Side-chain substitutions in a minibinder for AlkB

The target was the alpha-ketoglutarate-dependent dioxygenase AlkB from Gammaproteobacteria.

Target sequence: MESTRPTVTMLPLTSTNEAALFHWRNWLSDFTSDQILEIATQQIAWRKDSIKMFGKTIQIPRLQNWFSESGQSYTYSRLSLPGLEYPEWMNNLSQDVKKTTQNDFNGILVNYYRNGSDSMGWHADDENSLGSKPAVASVSLGAERNFQLRHKGTKDRVNIPLSHGSLLLMCPGIQEYWQHRIAKTKDFLKPRISLTFRKLVN

Starting binder sequence: MAKDKEKEVQAIFEFFYDLMIEYAEKNYKGGFNPESIEKRKKEIEKELKERIKRGEEVSAEFIMEKLQKMMQKLKEELKKQ

Predicted structure:
């Protein structure tokens, strides 16, 4: 049964404050999700990026790219990604995300997890270009992966399975107090794509 | 136009307000005073309208922060019971 109403989770920030996390499990139909997964896999110029740690080059364990409405570059993890123009399907998806979340996102970081060995370590989306209290949304396509959140201070954990066609909205405050990751797994998994929506500020 | 902007902002507010109050009713064990909830709702609605009248920006971020503060205040009411 599909639902247009999200599940709400309130994440503690401090002992007295909380922030909302909204999760639409079946935001896109399976048909639409399959279509977008296919075109995103084929059309996006997936980047294989590496970083240097003292004395060693380490390949980032996923593929990625960056799209922006203004062409503005995005810098994270010491990488500067030039802003690619939204293809038509991505612009249509962006408009749907804006309508559902009521957020005027203007850039999309796409990540491609080829299999269970691909991952994203503990981090927050807290770069200066996102402003002081960013909202962040993520559309998931392909294999389900556990989206893990950990409070920076208390180390409390929350796990959210992000399935094919789901939408997650992390409301203001979450990036300041929580980190998130996609852990490696030995399980056989087909690819996953995430499209993570952000609002860059000047 | 101020009236069009007020309708847009009110629709955003109502959508998230309803979701968050539903969450509170299910998870912040009963005892919320209906008059207190209605008072807090009206306070936020008034603030949003006044901000629009002053020509100030009312973003979804701003609305959500106000709703999160409302949830904090409701939760504090339960602690004082």
């Amino acid at each position: 049964m599909e639902s247009t109403r999200p599940t709400v989770t309130m994440l503690p920030l401090t002992s007295t404050n909380e922030a909302a996390l909204f999760h639409w499990r079946n935001w896109l139909s399976d048909f639409t999700s399959d279509q977008i997964l296919e075109i995103a896999t084929q059309q996006i110029a997936w980047r294989k990026d590496s970083i240097k740690m003292f004395g060693k080059t380490i390949q980032i364990p996923r593929l990625q790219n960056w799209f922006s409405e203004s062409g503005q570059s995005y810098t994270y993890s010491r990488l500067s990604l030039p802003g690619l123009e939204y293809p038509e399907w991505m612009n249509n998806l962006s408009q749907d995300v804006k309508k559902t979340t009521q957020n005027d996102f203007n850039g999309i970081l796409v990540n491609y997890y080829r299999n269970g060995s691909d991952s994203m370590g503990w981090h927050a989306d807290d770069e200066n270009s996102l402003g002081s209290k960013p909202a962040v949304a993520s559309v998931s396509l392909g294999a389900e992966r556990n989206f893990q959140l950990r409070h920076k201070g208390t180390k409390d954990r929350v796990n959210i399975p992000l399935s094919h066609g789901s939408l997650l909205l992390m409301c203001p405050g979450i990036q300041e107090y929580w980190q998130h990751r996609i852990a490696k797994t030995k399980d056989f998994l087909k690819p996953r794509i995430s499209l993570t929506f952000r609002k860059l500020v000047n | 136009m101020a009236k069009d902007k007020e309708k847009e902002v009110q629709a955003i507010f109502e959508f998230f307000y309803d979701l968050m109050i539903e969450y509170a009713e299910k998870n912040y064990k009963g005892g919320f005073n209906p008059e207190s909830i209605e008072k807090r709702k009206k306070e936020i609605e008034k603030e949003l309208k006044e901000r629009i009248k002053r020509g100030e920006e009312v973003s979804a971020e701003f609305i959500m922060e106000k709703l999160q503060k409302m949830m904090q205040k409701l939760k504090e009411e339960l602690k004082k019971q």

Every structure and binding outcome described here came from computation rather than experiment.

1. The first variant combined p.Phe15Leu and p.Phe16Tyr in binder helix 1 with p.Lys75Glu in helix 3. Phe15 had grazed target Thr100, Phe16 had rested against target Phe22 and Gln102, and Lys75 had formed a salt bridge with target Glu18. Binding probably deteriorated sharply, and the starting sequence remained the working design. No reliable pose emerged. Repulsion between the two glutamates was a plausible cause, although no substitution was tested alone.

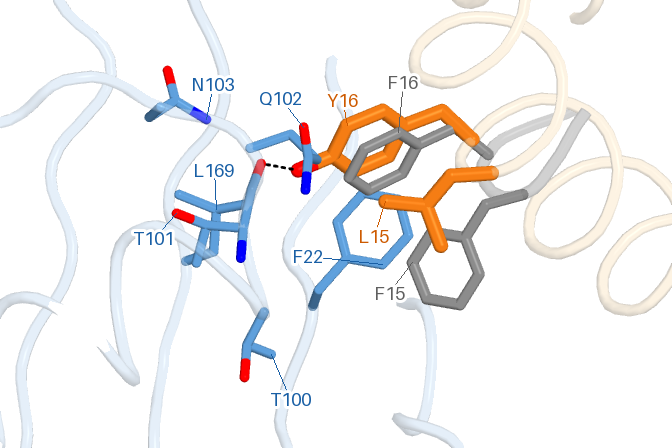
Substitutions p.Phe16Tyr and p.Phe15Leu near target Phe22, Thr100 and Gln102, with old side chains gray, new ones orange and target residues blue. These views use one predicted model apiece and draw its polar contacts as dashes; a bond that most other predictions lack is treated as absent in the text.

2. Substitutions p.Met20Tyr, p.Tyr23Phe, p.Met64His and p.Gln68Phe came together. In helix 1, Met20 and Tyr23 had touched target Met10, with Tyr23 also reaching Val8. In helix 3, Met64 had covered target Phe22, Cys171 and Pro172, while Gln68 had touched target Ala19 and hydrogen-bonded to the backbone of Ala20 and Pro172. According to the prediction, this variant bound far worse than the working design, and it was dropped. Its placement was uncertain, perhaps partly because phenylalanine could not reproduce glutamine's hydrogen bonds.

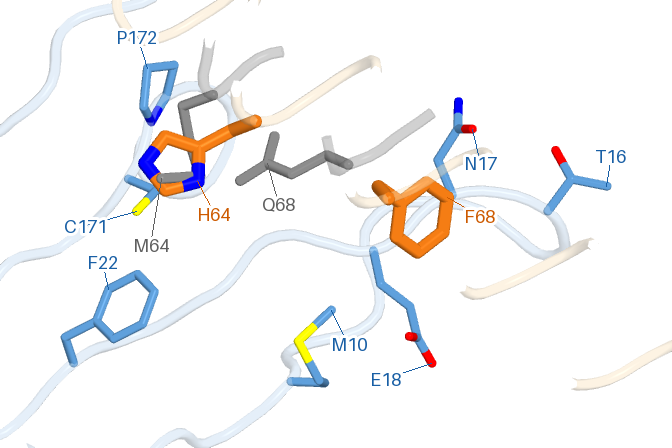
Substitutions p.Gln68Phe and p.Met64His near target Glu18, Phe22, Cys171 and Pro172.

3. This variant carried p.Phe16Leu, p.Glu61Asp and p.Gln68Asp, altering the ring beside target Phe22, a helix 3 contact with target Pro172, and the backbone-binding glutamine. Given these changes, the model expected greatly diminished binding, and none was kept. No dependable complex was obtained. All three side chains were smaller and might have fallen short of their partners.

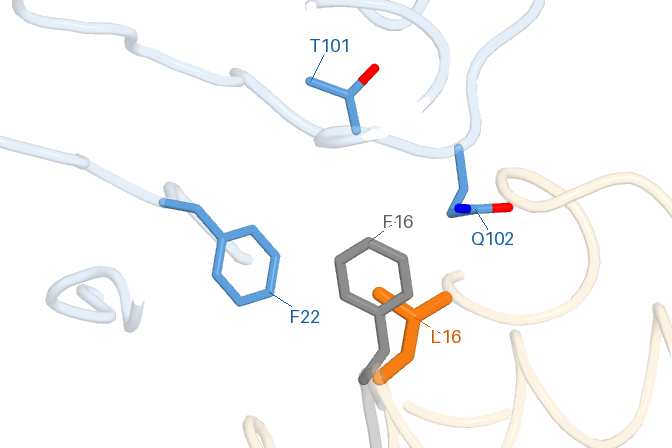
Substitution p.Phe16Leu, superimposed on the earlier design's pose, near target Phe22, Thr101 and Gln102.

4. In helix 3, p.Gln72Ser replaced a residue that had leaned on target Thr16 and hydrogen-bonded to Asn17. In predicted standing, the variant outperformed the working design and replaced it. Serine hydrogen-bonded to the backbone of target Thr16 and Glu18, suggesting that a short polar side chain fitted this loop better.

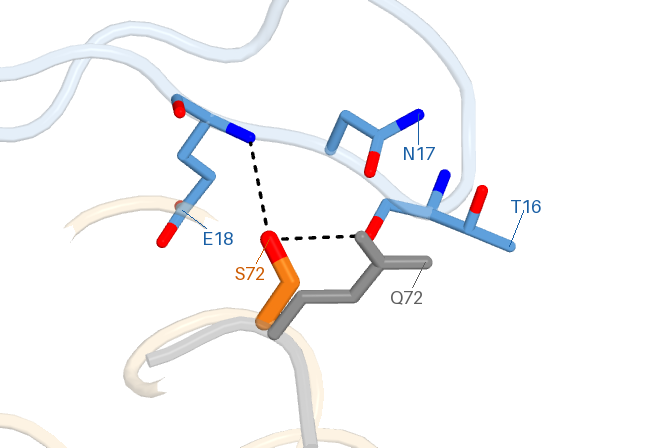
Substitution p.Gln72Ser beside target Thr16, Asn17 and Glu18.

5. Next, p.Phe16Tyr accompanied p.Ala60Ser and p.Glu65Val, both in helix 3. Phe16 had contacted target Phe22 and Gln102, and Ala60 target Gln102 and Asn103; Glu65 had paired with target Lys133 and touched Pro172. Binding probably improved, and all three were carried forward. Tyr16 lay against target Phe22 and Leu169 and hydrogen-bonded to Asn103 and the Thr101 backbone. Ser60 bonded to the backbone of target Gln102, a residue that binder Phe15 now touched, and Val65 retained only the contact with target Pro172. The new hydrogen bonds may have outweighed the loss of the salt bridge, of Met20's contact with target Met10, and of Ser72's bond to target Glu18. Tyrosine alone thus seemed unlikely to explain variant 1.

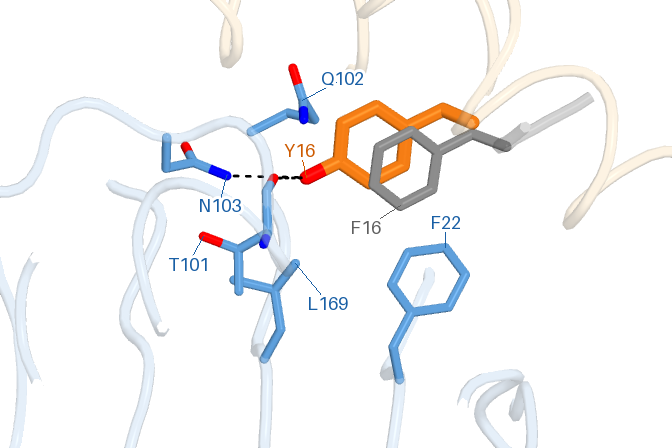
Substitution p.Phe16Tyr among target Phe22, Thr101, Asn103 and Leu169.

6. Substitutions p.Tyr28Met, p.Gln68Lys and p.Lys75Tyr changed the backbone-binding glutamine and two partners of target Glu18: Tyr28, which had hydrogen-bonded from a binder loop, and Lys75. The prediction put binding far below that of the working design, which was retained. No credible pose remained, possibly because several polar anchors were replaced at once.

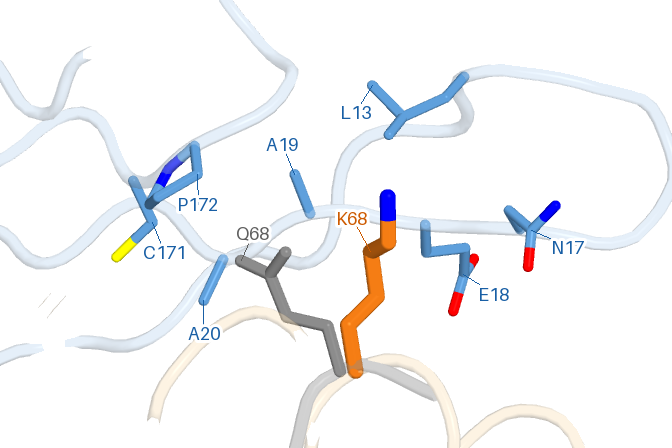
Substitution p.Gln68Lys, overlaid on the earlier design's pose, near target Ala19, Ala20 and Pro172.

7. This variant joined p.Met20Leu, p.Glu22Asp and p.Glu25Asn in helix 1 with p.Glu35Lys in helix 2. Met20 had by now settled against target Phe22, and binder Glu22 had paired with target Arg5; the others had lacked lasting contacts. The model expected improved binding, and all four entered the working design. Leu20 lightly brushed target Val8, Met10, Ala20 and Phe22, Asp22 kept the salt bridge, and Asn25 and Lys35 stayed unengaged. These contacts did not clearly explain the gain.

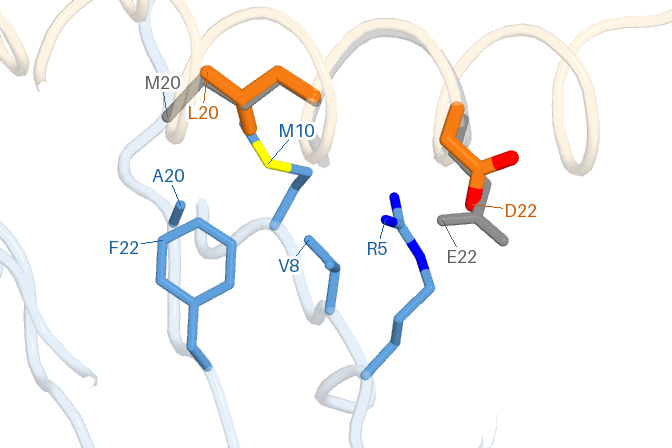
Substitutions p.Met20Leu and p.Glu22Asp near target Arg5, Val8, Met10 and Phe22.

8. In helix 3, p.Glu76Arg reversed the charge of a residue that had skimmed target Thr16. The variant roughly matched the working design in predicted binding and was not adopted. Arginine found no steady partner, consistent with a peripheral position.

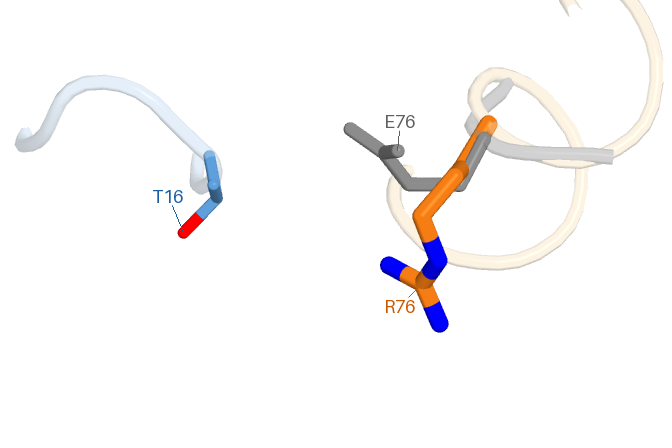
Substitution p.Glu76Arg near target Thr16.

9. Substitutions p.Leu19Phe, p.Leu48Ile and p.Leu78Tyr fell in helices 1, 2 and 3, respectively. Only Leu19 had engaged the target, at Pro6 and Phe22. Binding probably persisted almost unchanged, and the working design stood. Phe19 kept those partners and added target Arg5, while Ser72 regained its bond to the target Glu18 backbone. The site apparently accommodated a ring without clear benefit.

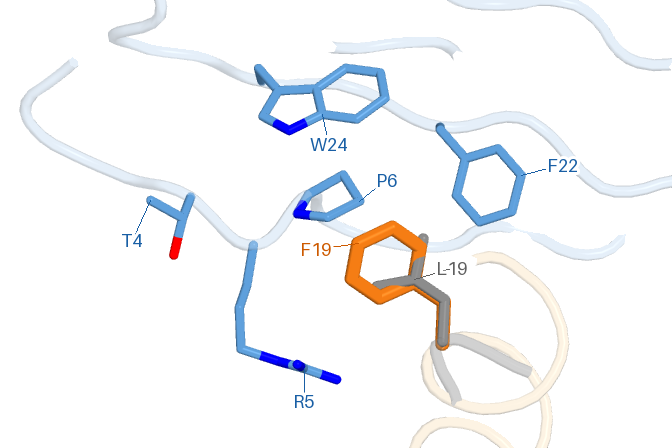
Substitution p.Leu19Phe near target Arg5, Pro6, Phe22 and Trp24.

10. On its own, p.Tyr16Leu replaced the ring lying against target Phe22 and Leu169 and the hydroxyl bonded to target Thr101 and Asn103. According to the prediction, the variant bound far worse, and it was discarded. Leucine merely grazed target Thr101, although Ser60 gained a hydrogen bond to target Asn103. Position 16 appeared to need tyrosine's combination of reach, flat surface and polar tip.

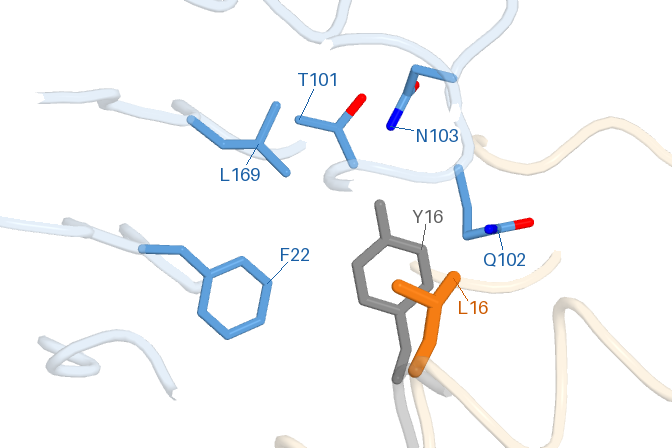
Substitution p.Tyr16Leu among target Phe22, Thr101, Asn103 and Leu169.

11. In helix 1, p.Tyr23Ile altered a residue that had spanned Val8 and Met10 on a target strand. Given this change, the model expected diminished binding, so tyrosine stayed. Isoleucine reached only target Val8, presumably being too short to cover both hydrophobic side chains.

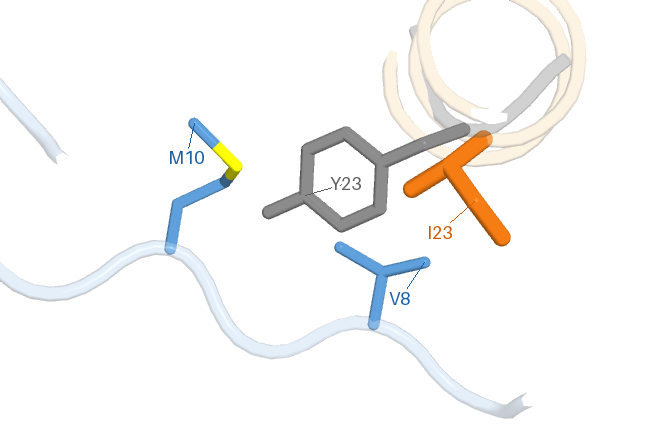
Substitution p.Tyr23Ile beside target Val8 and Met10.

12. Substitution p.Met64Leu exchanged the side chain resting on target Cys171 and Pro172. Its computed standing was about level with the working design, which kept methionine. Leucine preserved both contacts, suggesting that similar nonpolar bulk sufficed.

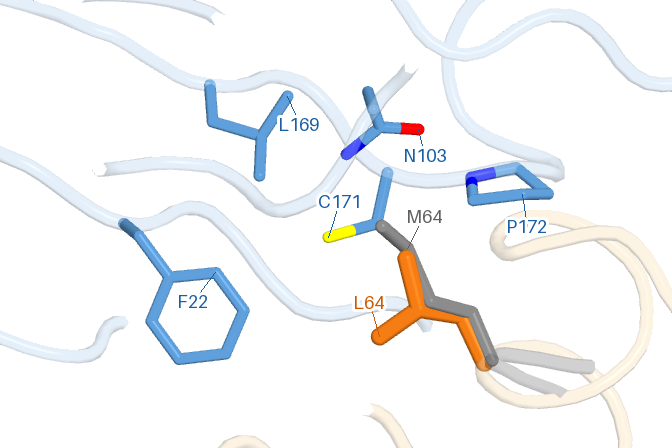
Substitution p.Met64Leu near target Leu169, Cys171 and Pro172.

13. Together, p.Phe15Asp, p.Met64Lys and p.Lys75Met changed residues that had met the target at Gln102, at Cys171 and Pro172, and at Glu18, respectively. Binding probably deteriorated severely, and the variant was set aside. It could not be placed reliably. Charging two nonpolar contacts and removing a salt bridge might each have contributed.

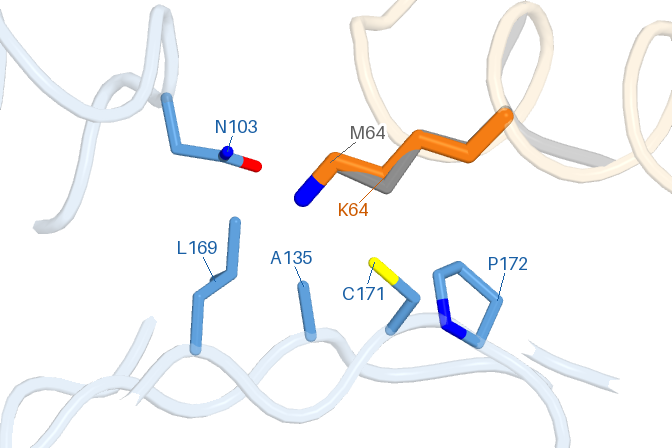
Substitution p.Met64Lys, superimposed on the earlier design's pose, near target Leu169, Cys171 and Pro172.

14. This variant carried p.Phe15Met, p.Tyr16Arg and p.Ser60Val, all at positions that had engaged the target's Thr101 to Asn103 stretch. It was predicted to bind far worse and was not kept. Met15 still touched target Gln102. Arg16 retained target Phe22 and the Thr101 bond but lost Leu169 and Asn103, and Val60 touched target Gln102 and Asn103 without hydrogen bonding. Binder Glu61 traded its salt bridge with target Lys199 for a hydrogen bond to Asn103, and Ser72 again bonded to target Glu18. Losing tyrosine plausibly mattered, as in variant 10, but its share was not isolated.

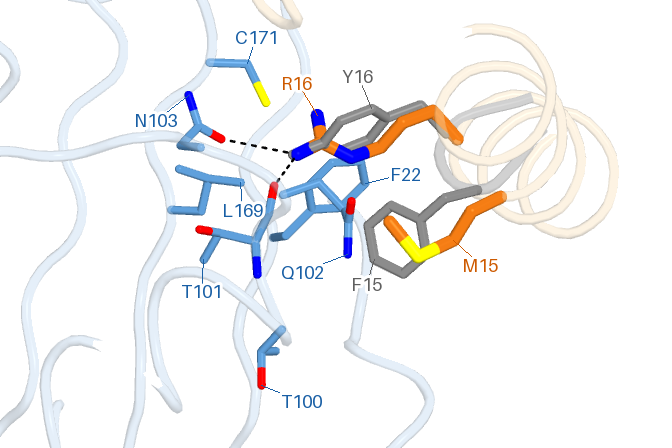
Substitutions p.Tyr16Arg and p.Phe15Met near target Phe22, Thr101, Gln102 and Leu169.

15. In helix 1, p.Glu8Lys changed a residue with no regular target partner. The model expected essentially unaltered binding, and glutamate remained. Lysine formed a salt bridge with target Asp104, perhaps too exposed to water to add much.

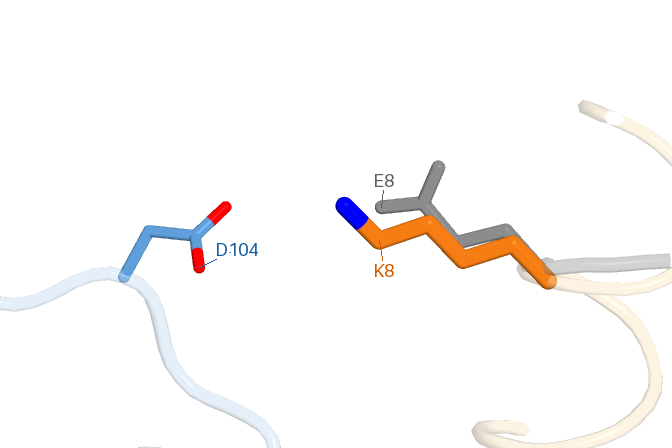
Substitution p.Glu8Lys beside target Asp104.

16. Also in helix 1, p.Phe13Leu replaced a ring that had made no sustained target contact. Predicted binding approximately matched the working design, which was left alone. Leucine was equally uninvolved, a likely reason for the tolerance.

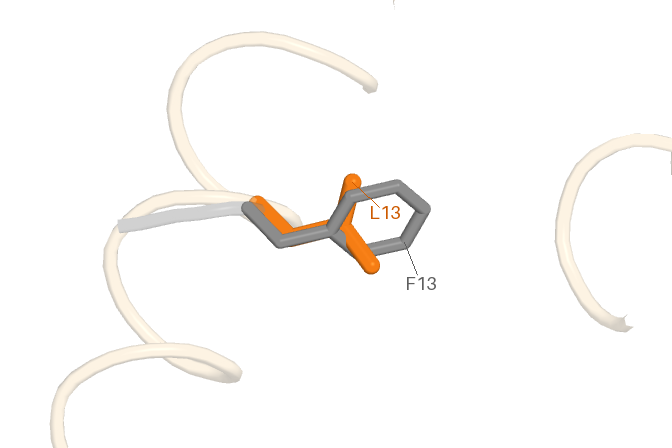
Substitution p.Phe13Leu, with no target residue close enough to draw.

17. Near the end of helix 3, p.Lys79Ala shortened another side chain without a steady target partner. Binding probably stayed much the same, and lysine was retained. Alanine likewise made no lasting contact, so the position seemed to lie outside the interface.

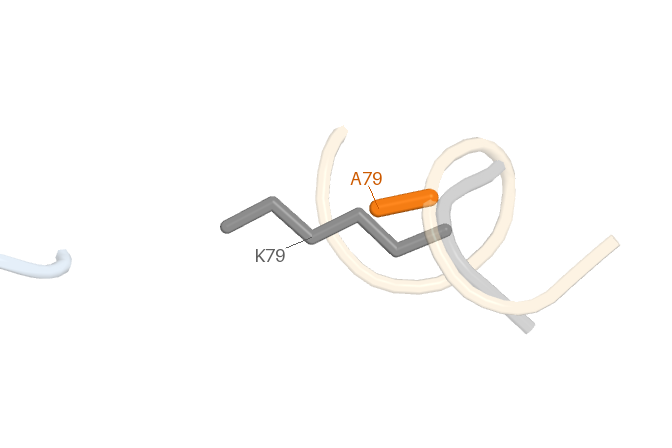
Substitution p.Lys79Ala, with no target residue within drawing range.

18. Substitutions p.Phe15Met, p.Tyr16Val, p.Leu20Phe and p.Lys75Gln altered the contact with target Gln102, the tyrosine network, the light touches around target Met10, and the salt bridge to target Glu18. According to the prediction, the variant bound far worse, and it was rejected. No trustworthy pose resulted. Valine was probably too small to replace tyrosine, though the other changes could also have contributed.

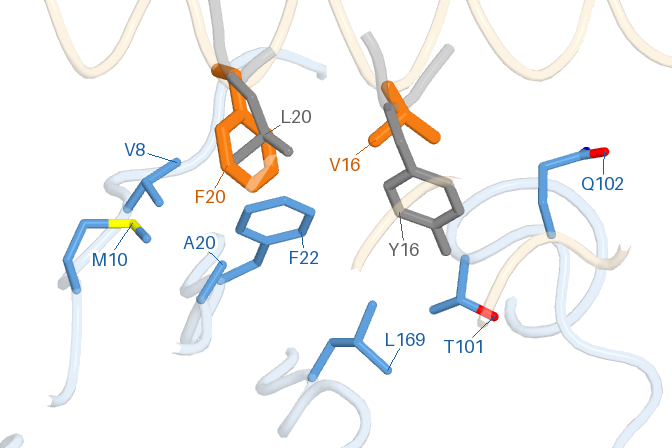
Substitutions p.Tyr16Val and p.Leu20Phe near target Met10, Phe22, Thr101 and Leu169.

The best design overall was variant 7, carrying p.Phe16Tyr, p.Met20Leu, p.Glu22Asp, p.Glu25Asn, p.Glu35Lys, p.Ala60Ser, p.Glu65Val and p.Gln72Ser. Its interface was confidently modelled, and its predicted binding was far better than at the start.

Final binder sequence: MAKDKEKEVQAIFEFYYDLLIDYANKNYKGGFNPKSIEKRKKEIEKELKERIKRGEEVSSEFIMVKLQKMMSKLKEELKKQ

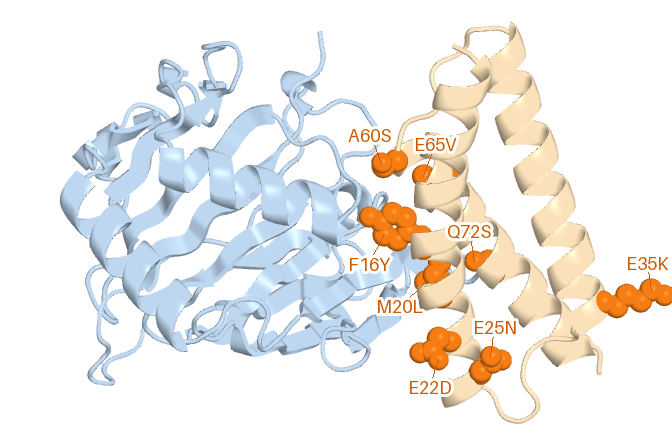
The final complex, with the target pale blue, the binder pale orange and side chains that differ from the start as orange spheres.

The predictions favored a binder whose helices 1 and 3 combined hydrophobic packing with hydrogen bonds to the target backbone. Single substitutions gave the clearest support for Tyr16, linking target Phe22 and Leu169 to Thr101 and Asn103; Tyr23, spanning target Val8 and Met10; and a small, polar Ser72 beside the target's Thr16 loop. Binder position 19 accepted leucine or phenylalanine, and position 64 methionine or leucine. Leu20, Ser60 and Val65 were favored only within groups.

The preferred interface also kept binder Gln68 bonded to the target backbone, acidic residues at binder positions 18 and 22 facing target Arg5, Glu61 facing target Lys199, and Lys75 facing target Glu18. The predictions argued against trading either Tyr16 or Tyr23 for a smaller aliphatic residue. Less certainly, because these changes always came with others, they also disfavored replacing Gln68 or Lys75 and putting a polar or charged side chain at position 64.